# Shaping an antibody interface with 2-hydroxymuconate tautomerase

The starting design is an antibody Fv that sits against a largely helical surface of 2-hydroxymuconate tautomerase from Pseudomonadota. All structures and effects on binding described here are computed estimates, plausible but never measured.

Target sequence: MPGITLKISGEPNAELVRRVVPAITALTCEVLEKRPDQTVVVLDFVPHAHWFIHGRSLVEHGLNAFRLEVTVTDETNTKTQKARFHREAYGLLAELIGDLHAHSNVHVIDCRAGAYGYGGVTQEYRYQRG

Starting design: VH: QVQLQESGPGLVKPSETLSLTCTVSGFSLSNYWLHWVRQAPGKGLEWLGVIFAGFGAYYNTPFTSRLTISVDTSKNQFSLKLSSVTAADTAVYYCARARYTPFDHWGQGTLVTVSS VL: EIVLTQSPDFQSVTPKEKVTITCRASQSVRKNLHWYQQKPDQSPKLLIKHANKLMSGIPSRFSGSGSGTDFTLTINSLEAEDAATYYCQQTQHDPYTFGQGTKLEIK

Computed backbone of the complex, before any changes:
Amino acid sequence: MPGITLKISGEPNAELVRRVVPAITALTCEVLEKRPDQTVVVLDFVPHAHWFIHGRSLVEHGLNAFRLEVTVTDETNTKTQKARFHREAYGLLAELIGDLHAHSNVHVIDCRAGAYGYGGVTQEYRYQRG
Amino acid sequence: QVQLQESGPGLVKPSETLSLTCTVSGFSLSNYWLHWVRQAPGKGLEWLGVIFAGFGAYYNTPFTSRLTISVDTSKNQFSLKLSSVTAADTAVYYCARARYTPFDHWGQGTLVTVSS
Amino acid sequence: EIVLTQSPDFQSVTPKEKVTITCRASQSVRKNLHWYQQKPDQSPKLLIKHANKLMSGIPSRFSGSGSGTDFTLTINSLEAEDAATYYCQQTQHDPYTFGQGTKLEIK
């Protein structure tokens, strides 16, 4: 189960959500070899005035930004897969969001299978079941 | 080699449903935005709508009540149905794909004439 | 909906001339504006994406510029094979829209 948390600078934008959610889901599944029906996306918009890079707000920078976090089960993805995901996720979001501050960031977070899960059971339980 | 090919009847009677299929090869349609565009004879391009496999379709406003776009991943196909057609729906219909937003590959187009 | 207005609608041009086509958007589309070439009886072909990024396999005589509302497609030293209709397209806002087209003919 990949968990995707994506923060995008600006006001809520339904058109951007419509374009981003399928695209980031598909990319995660393709590059990190995850199942689409097990991928969760939580998307949030953060006002430019509340987002700071080098002590200055995005209003002052005149730019947009994103923060993408993807949780995956540890030992299920290689360094090469992760490097590709960093590059392609940044490229995808740059095209869809536009005018990005270069410090927009991607985090691929390896989680121990016994430490996370969904539906009240760990990923370790789901792995051993089958 | 990436290919998209439209198919369907070239003649449709008024008030009936126009039905077209786009067959793809050389890529997985599950990873792309799948679009329909039309062009009336001698006129410009008109975007009809888009679908991403596993998600809902989105339609251009004038077509929301008449247009259905669907995907069959097992057949490498996506389809268009336009109900209650009139002569104004006579056009060349194109399918196209996008990885992001611009359409990097198009089908050849198929002319559909709405006439009695 | 975003209206894209191209200029000119039609231009008759001599080979080797520089040709400029403009596209004006009714509101900002940032850099999400793309250019297509359509030859008679053919489907459109993507030339330039995101205002200024030339697609692989497109001759370097084609270039694009602009941001926001005002965009330009330039053909530097026109060739006979460039006779076609050119369309701009915006993908910043739903619904996606195209300009009305600019037809170039060779004198």

Numbering is sequential along each chain; binder residues are marked VH or VL, and the others belong to the target. VH W33, F52, F55 and Y58 form an aromatic surface over target R18, R19, P22 and A26. In CDR-H3, VH R99 pairs with target E30, while VH Y100 rests against target L92 and E95. VL D94 forms salt bridges with target R18 and R19, and VL T91, Q92 and Y96 also gather around that second arginine. VL H50 meets target E95, and VL R30 hydrogen-bonds to the backbone of target I97.

Each variant is built from and compared with the best design so far, called the reference.

## 1. VH N31E/W33Y

VH N31E/W33Y yields a binder predicted to grip the target less firmly than the reference. VH N31 grazes target A26 and E30, and VH W33 covers R19 and P22, but the variant cannot be placed reliably. A glutamate near target E30 may be repelled, although the two mutations cannot be judged separately. Neither is kept.

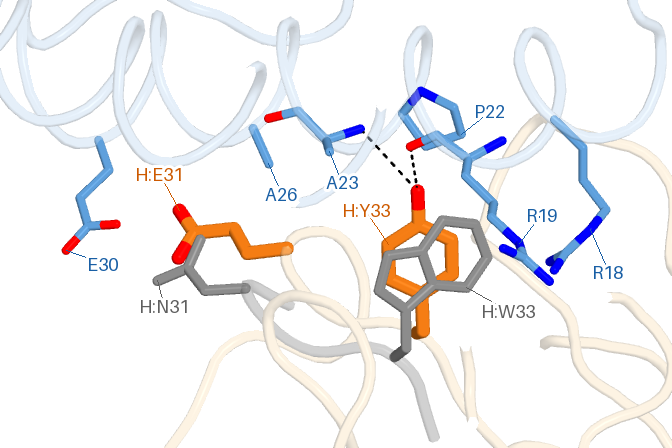
VH N31E/W33Y near target R19, P22, A26 and E30, with old side chains gray, new ones orange and target residues blue. Only one of the repeated predictions is pictured each time, with dashes for its possible hydrogen bonds; only those that persist from model to model count as bonds in the text.

## 2. VH Y100L

As I read the prediction, VH Y100L is a gain for binding. Leucine preserves the tyrosine's contacts with target L92 and E95 and also reaches L96. A branched aliphatic side chain probably nests against these helical leucines better than a flat ring with a polar tip. This variant becomes the reference.

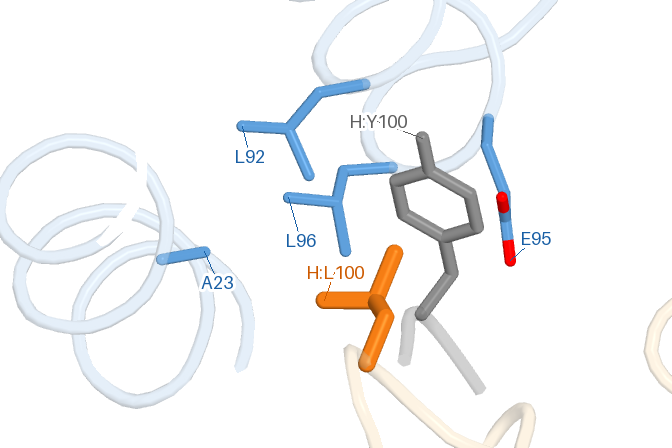
VH Y100L beside target L92, E95 and L96.

## 3. VH N31R/A98S

With the reference as the baseline, VH N31R/A98S sharply lowers predicted affinity. Beforehand, VH N31 only brushes target E30 and VH A98 has no lasting target contact; afterwards, no dependable binding mode emerges. The contacts do not explain the loss, since arginine should complement a glutamate. The reference stands.

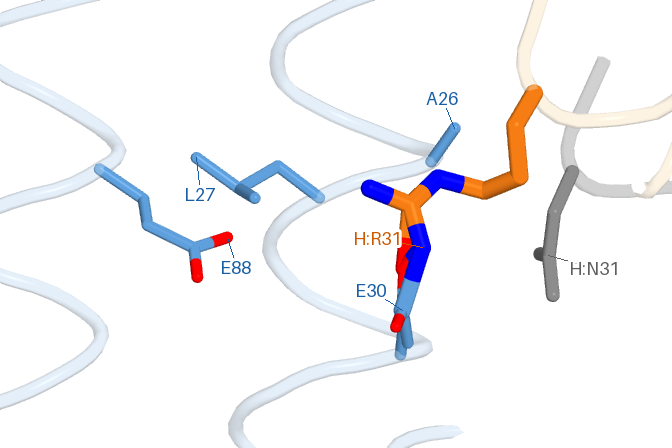
VH N31R with target A26, L27 and E30.

## 4. VL D94K

Once VL D94K is made, the binder is expected to hold the target far more loosely than the reference does. The aspartate bridges target R18 and R19, despite lying near the similarly charged E15. With lysine the placement becomes uncertain, probably because a positive charge now faces the arginines. Aspartate stays.

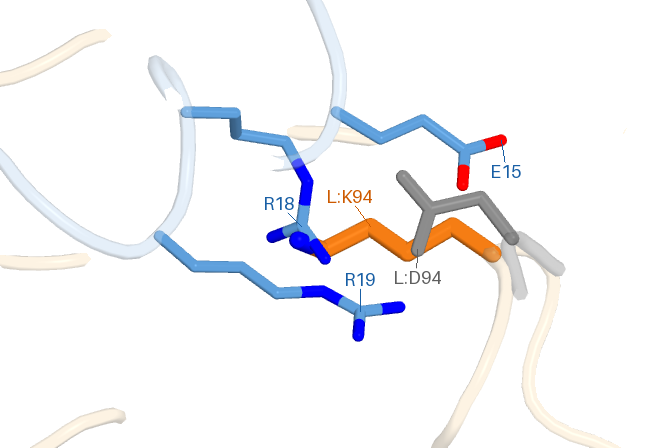
VL D94K, laid onto the earlier design's pose, beside target E15, R18 and R19.

## 5. VH T101K

The VH T101K variant is predicted to lose much of its affinity. The threonine makes only glancing contact with target E95. Lysine could in principle pair with that glutamate, yet the complex has no well-defined arrangement, perhaps because a long side chain lacks room here. The mutation is dropped.

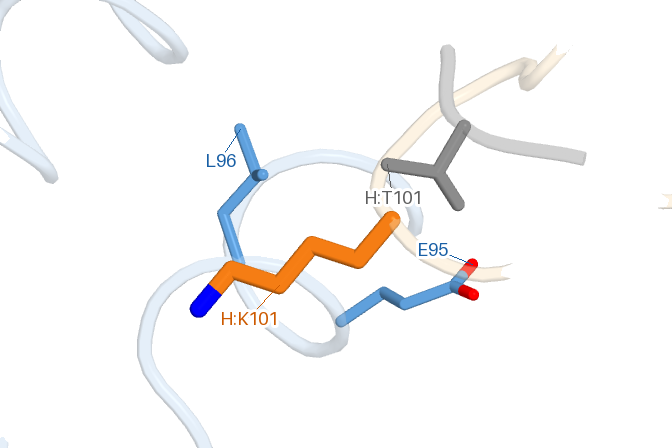
VH T101K near target E95 and L96.

## 6. VH N31R/W33F

VH N31R/W33F gives a binder modelled to grip the target much more firmly than the reference. VH R31 lies against target E30, which the asparagine scarcely reaches, and VH F33 covers R19 and P22 with a smaller ring than tryptophan's. Elsewhere, VL H93 gains a hydrogen bond to target E15. Both mutations are carried forward, but neither can take sole credit, and variant 3 suggests that the arginine's effect depends on its context.

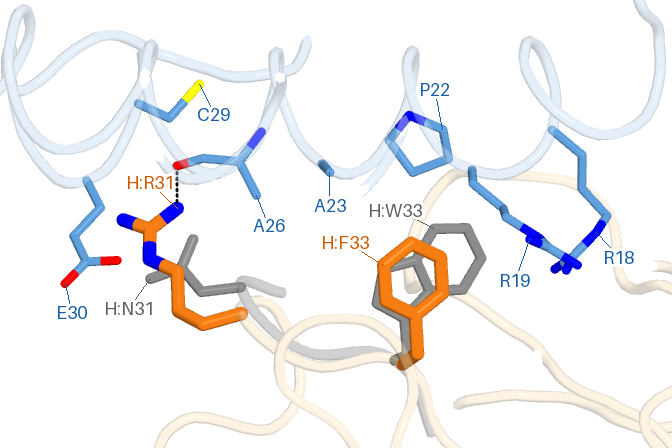
VH N31R/W33F alongside target R19, P22, A26 and E30.

## 7. VH F33I

In my reading, VH F33I is a large predicted loss for binding. The phenyl ring lies over target R19 and P22, whereas the isoleucine variant finds no convincing position. Hydrophobicity alone seems insufficient: a flat aromatic face probably suits the proline ring and arginine side chain better. Phenylalanine remains.

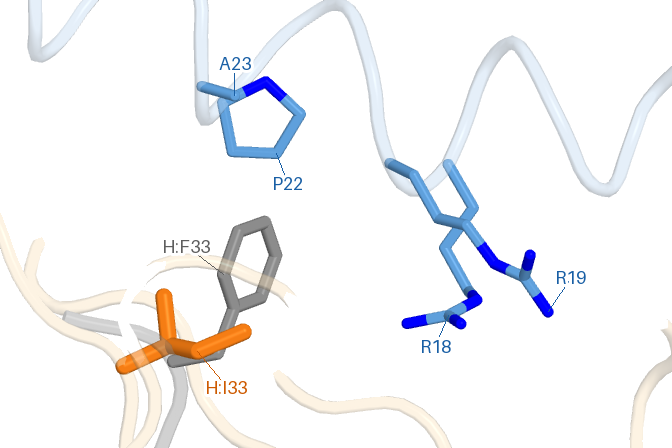
VH F33I, superimposed on the earlier design's pose, with target R18, R19, P22 and A23.

## 8. VH A98S/P102A

Relative to the reference, VH A98S/P102A raises computed affinity. Neither position contacts the target consistently, before or after. Elsewhere, VL Y96 gains a hydrogen bond to target R19, while VL H93 loses its bond to E15. The benefit is presumably indirect, perhaps because CDR-H3 settles differently. Both mutations enter the reference, which now contains the pair that fares so poorly in variant 3.

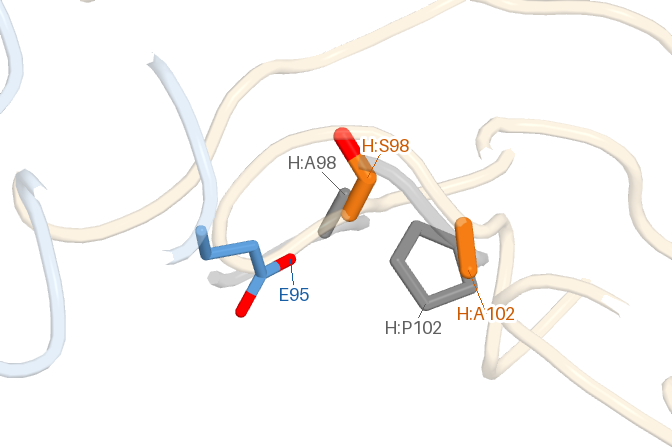
VH A98S/P102A shown with target E95.

## 9. VH F33Y/VL H93R

With VH F33Y/VL H93R in place, the binder is expected to grip more loosely than the reference. VH Y33 hydrogen-bonds to the backbone of target R19 and still covers P22, but gives up the packing against R19. VL R93 turns a marginal contact with target E15 into a salt bridge. Meanwhile, the salt bridge from VL R30 to target D99 and the hydrogen bond from VL Y96 to R19 disappear. The new polar contacts apparently fail to repay these losses, and the pair is discarded.

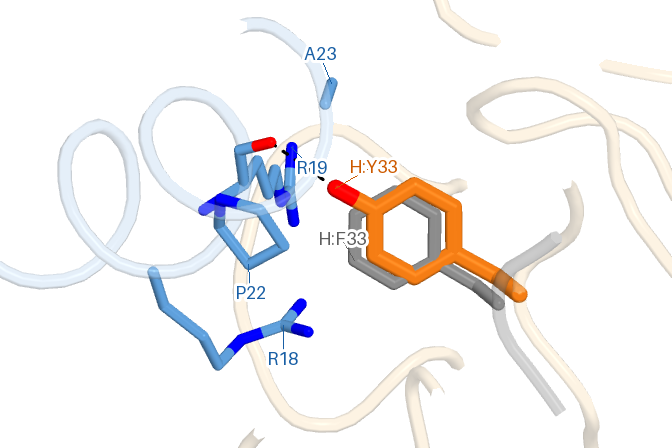
VH F33Y next to target R18, R19, P22 and A23.

## 10. VH R31A/VL H50R

The VH R31A/VL H50R variant is predicted to keep roughly the affinity of the reference. Alanine forfeits the packing and salt bridge between VH R31 and target E30. VL R50 stays against target E95 and replaces the histidine's hydrogen bond with a salt bridge. The changes may cancel, or both may matter little. The reference is unchanged.

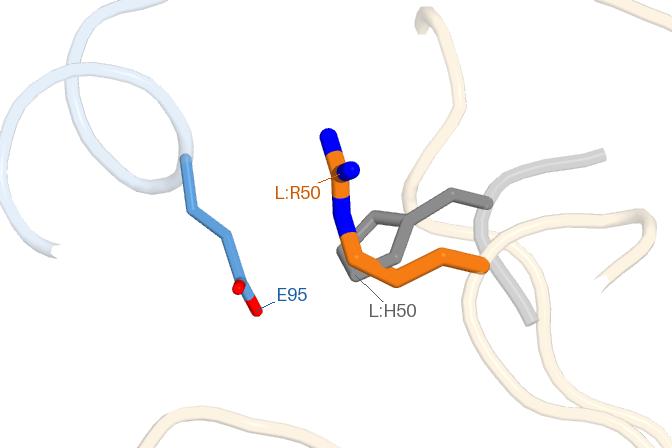
VL H50R beside target E95.

## 11. VH R31Y/VL Y96W

VH R31Y/VL Y96W produces a binder with a weaker predicted grip than the reference. VH Y31 leans on target A26 and E30 but cannot form the salt bridge. VL W96 still meets target R19 but lacks the tyrosine's hydrogen bonds to R18 and R19. Either polar loss could be responsible, despite a new hydrogen bond from VH T101 to target E95. Neither mutation is retained.

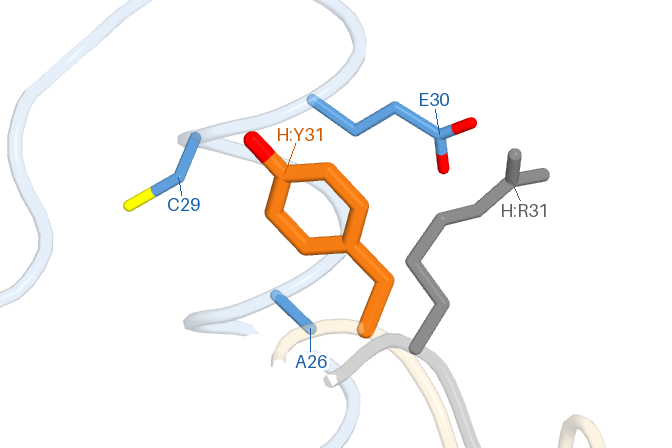
VH R31Y near target A26, C29 and E30.

## 12. VH F33Y/Y58L

I take VH F33Y/Y58L to be a major loss for modelled binding. In the reference, VH F33 covers target R19 and P22 while VH Y58 lies along R18; the variant's placement is unresolved. Removing the ring beside R18 may be costly, but VH F33Y also appears in the weaker variant 9, so either could contribute. Both are set aside.

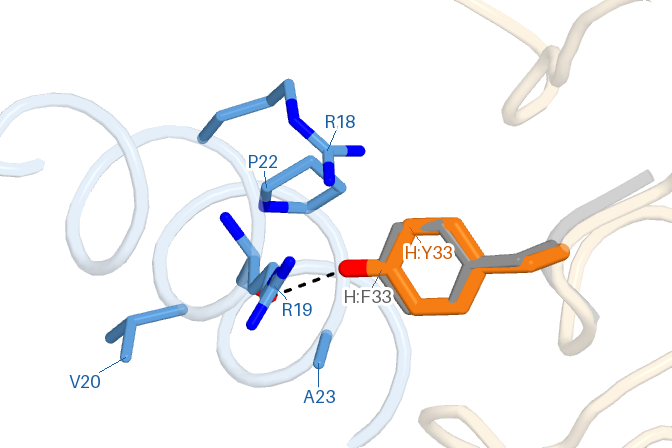
VH F33Y with target R18, R19, V20, P22 and A23.

## 13. VH R99P/VL H93Q

Against the reference, VH R99P/VL H93Q leaves predicted affinity near baseline. VH R99 by now only skims target L27 and E30, so proline's lack of contact probably costs little. VL Q93, like the histidine, hardly reaches target E15 and R19. VH T101 gains a hydrogen bond to target E95 as VL T91 loses its backbone bond to R19. The reference is kept.

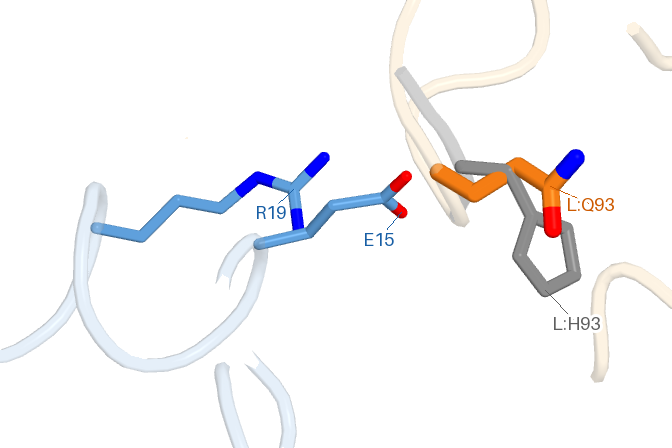
VL H93Q near target E15 and R19.

## 14. VH F52W/T101Y

Once VH F52W/T101Y is introduced, the expected grip is far looser than that of the reference. VH F52 sits against target P22 and A26, and VH T101 lies at the fringe of E95 and L96. With both enlarged, no trustworthy complex is obtained. Crowding is plausible and would agree with variant 5, though neither mutation is isolated. The pair is rejected.

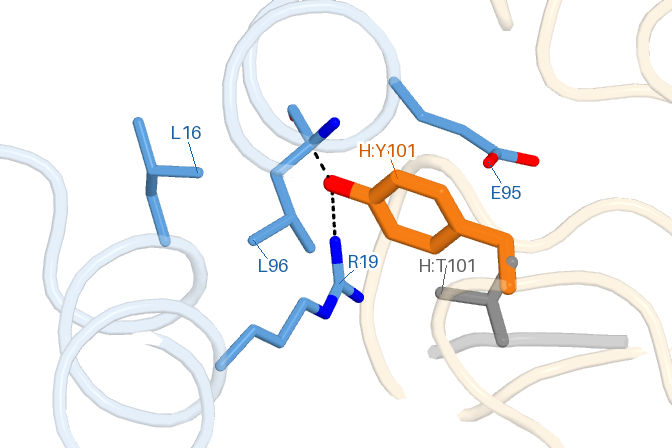
VH T101Y among target L16, R19, E95 and L96.

## 15. VL R30S/D94H

The VL R30S/D94H variant is computed to lose a great deal of affinity. VL S30 offers a hydrogen bond to target D99 in place of the arginine's salt bridge there and its bond to the I97 backbone. VL H94 stays against target E15 and R19 but loses the salt bridges to R18 and R19. VL Y96 also loses its hydrogen bonds to those arginines, and VH L100 leaves target L96, although VH T101 engages E95 more closely. Lost charge pairing is the likely cause, consistent with variant 4. The reference stands.

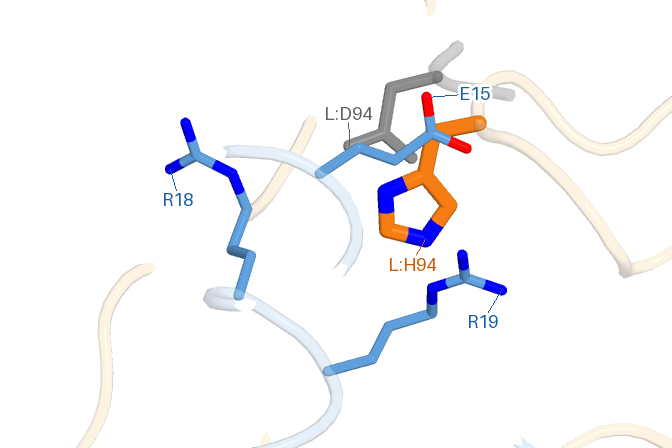
VL D94H beside target E15, R18 and R19.

## 16. VH F55E

VH F55E yields a binder predicted to hold the target far less firmly than the reference. The phenylalanine covers target V21, P22 and T25, and the glutamate variant cannot be positioned with any assurance. This mostly nonpolar patch probably offers a carboxylate little in return for shedding its water. The mutation is not adopted.

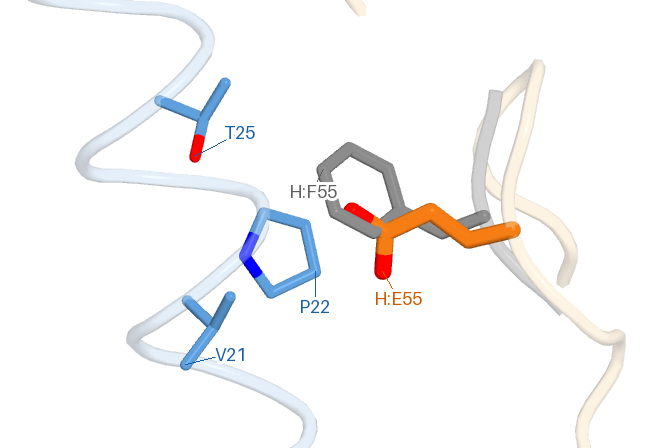
VH F55E with target V21, P22 and T25.

## What the target wants from a binder

The best design is variant 8, which carries VH N31R/W33F/A98S/Y100L/P102A and an unchanged VL. It is predicted to bind far better than the starting design, with moderate confidence in the modelled interface.

Final design: VH: QVQLQESGPGLVKPSETLSLTCTVSGFSLSRYFLHWVRQAPGKGLEWLGVIFAGFGAYYNTPFTSRLTISVDTSKNQFSLKLSSVTAADTAVYYCARSRLTAFDHWGQGTLVTVSS VL: EIVLTQSPDFQSVTPKEKVTITCRASQSVRKNLHWYQQKPDQSPKLLIKHANKLMSGIPSRFSGSGSGTDFTLTINSLEAEDAATYYCQQTQHDPYTFGQGTKLEIK

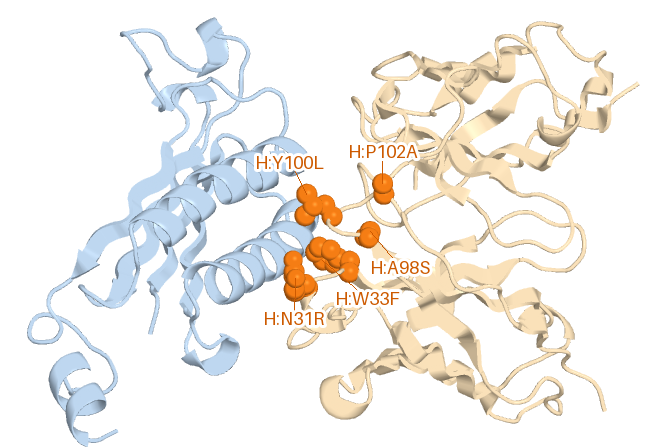
The final complex, with the target pale blue, the binder pale orange and side chains that differ from the start as orange spheres.

The predictions favor an aromatic surface around target P22, supplied by phenylalanines at VH 33, 52 and 55, with VH Y58 alongside target R18. Against target L92 and L96, they prefer leucine to tyrosine at VH 100. Target R18 and R19 are best served by aspartate at VL 94, supported by hydrogen bonds from VL Y96 and the CDR-L3 backbone. VL R30 and VH R31 complement target D99 and E30 respectively, although the latter pairing can be given up with little predicted change when VL R50 pairs with target E95.

The predictions disfavor lysine at VL 94, glutamate at VH 55, loss of the ring at VH 33 and, more tentatively, tyrosine at VH 33 or large side chains at VH 101. They also reward VH S98 and A102 together without any steady target contact, so a mutation is best judged within the whole design that carries it.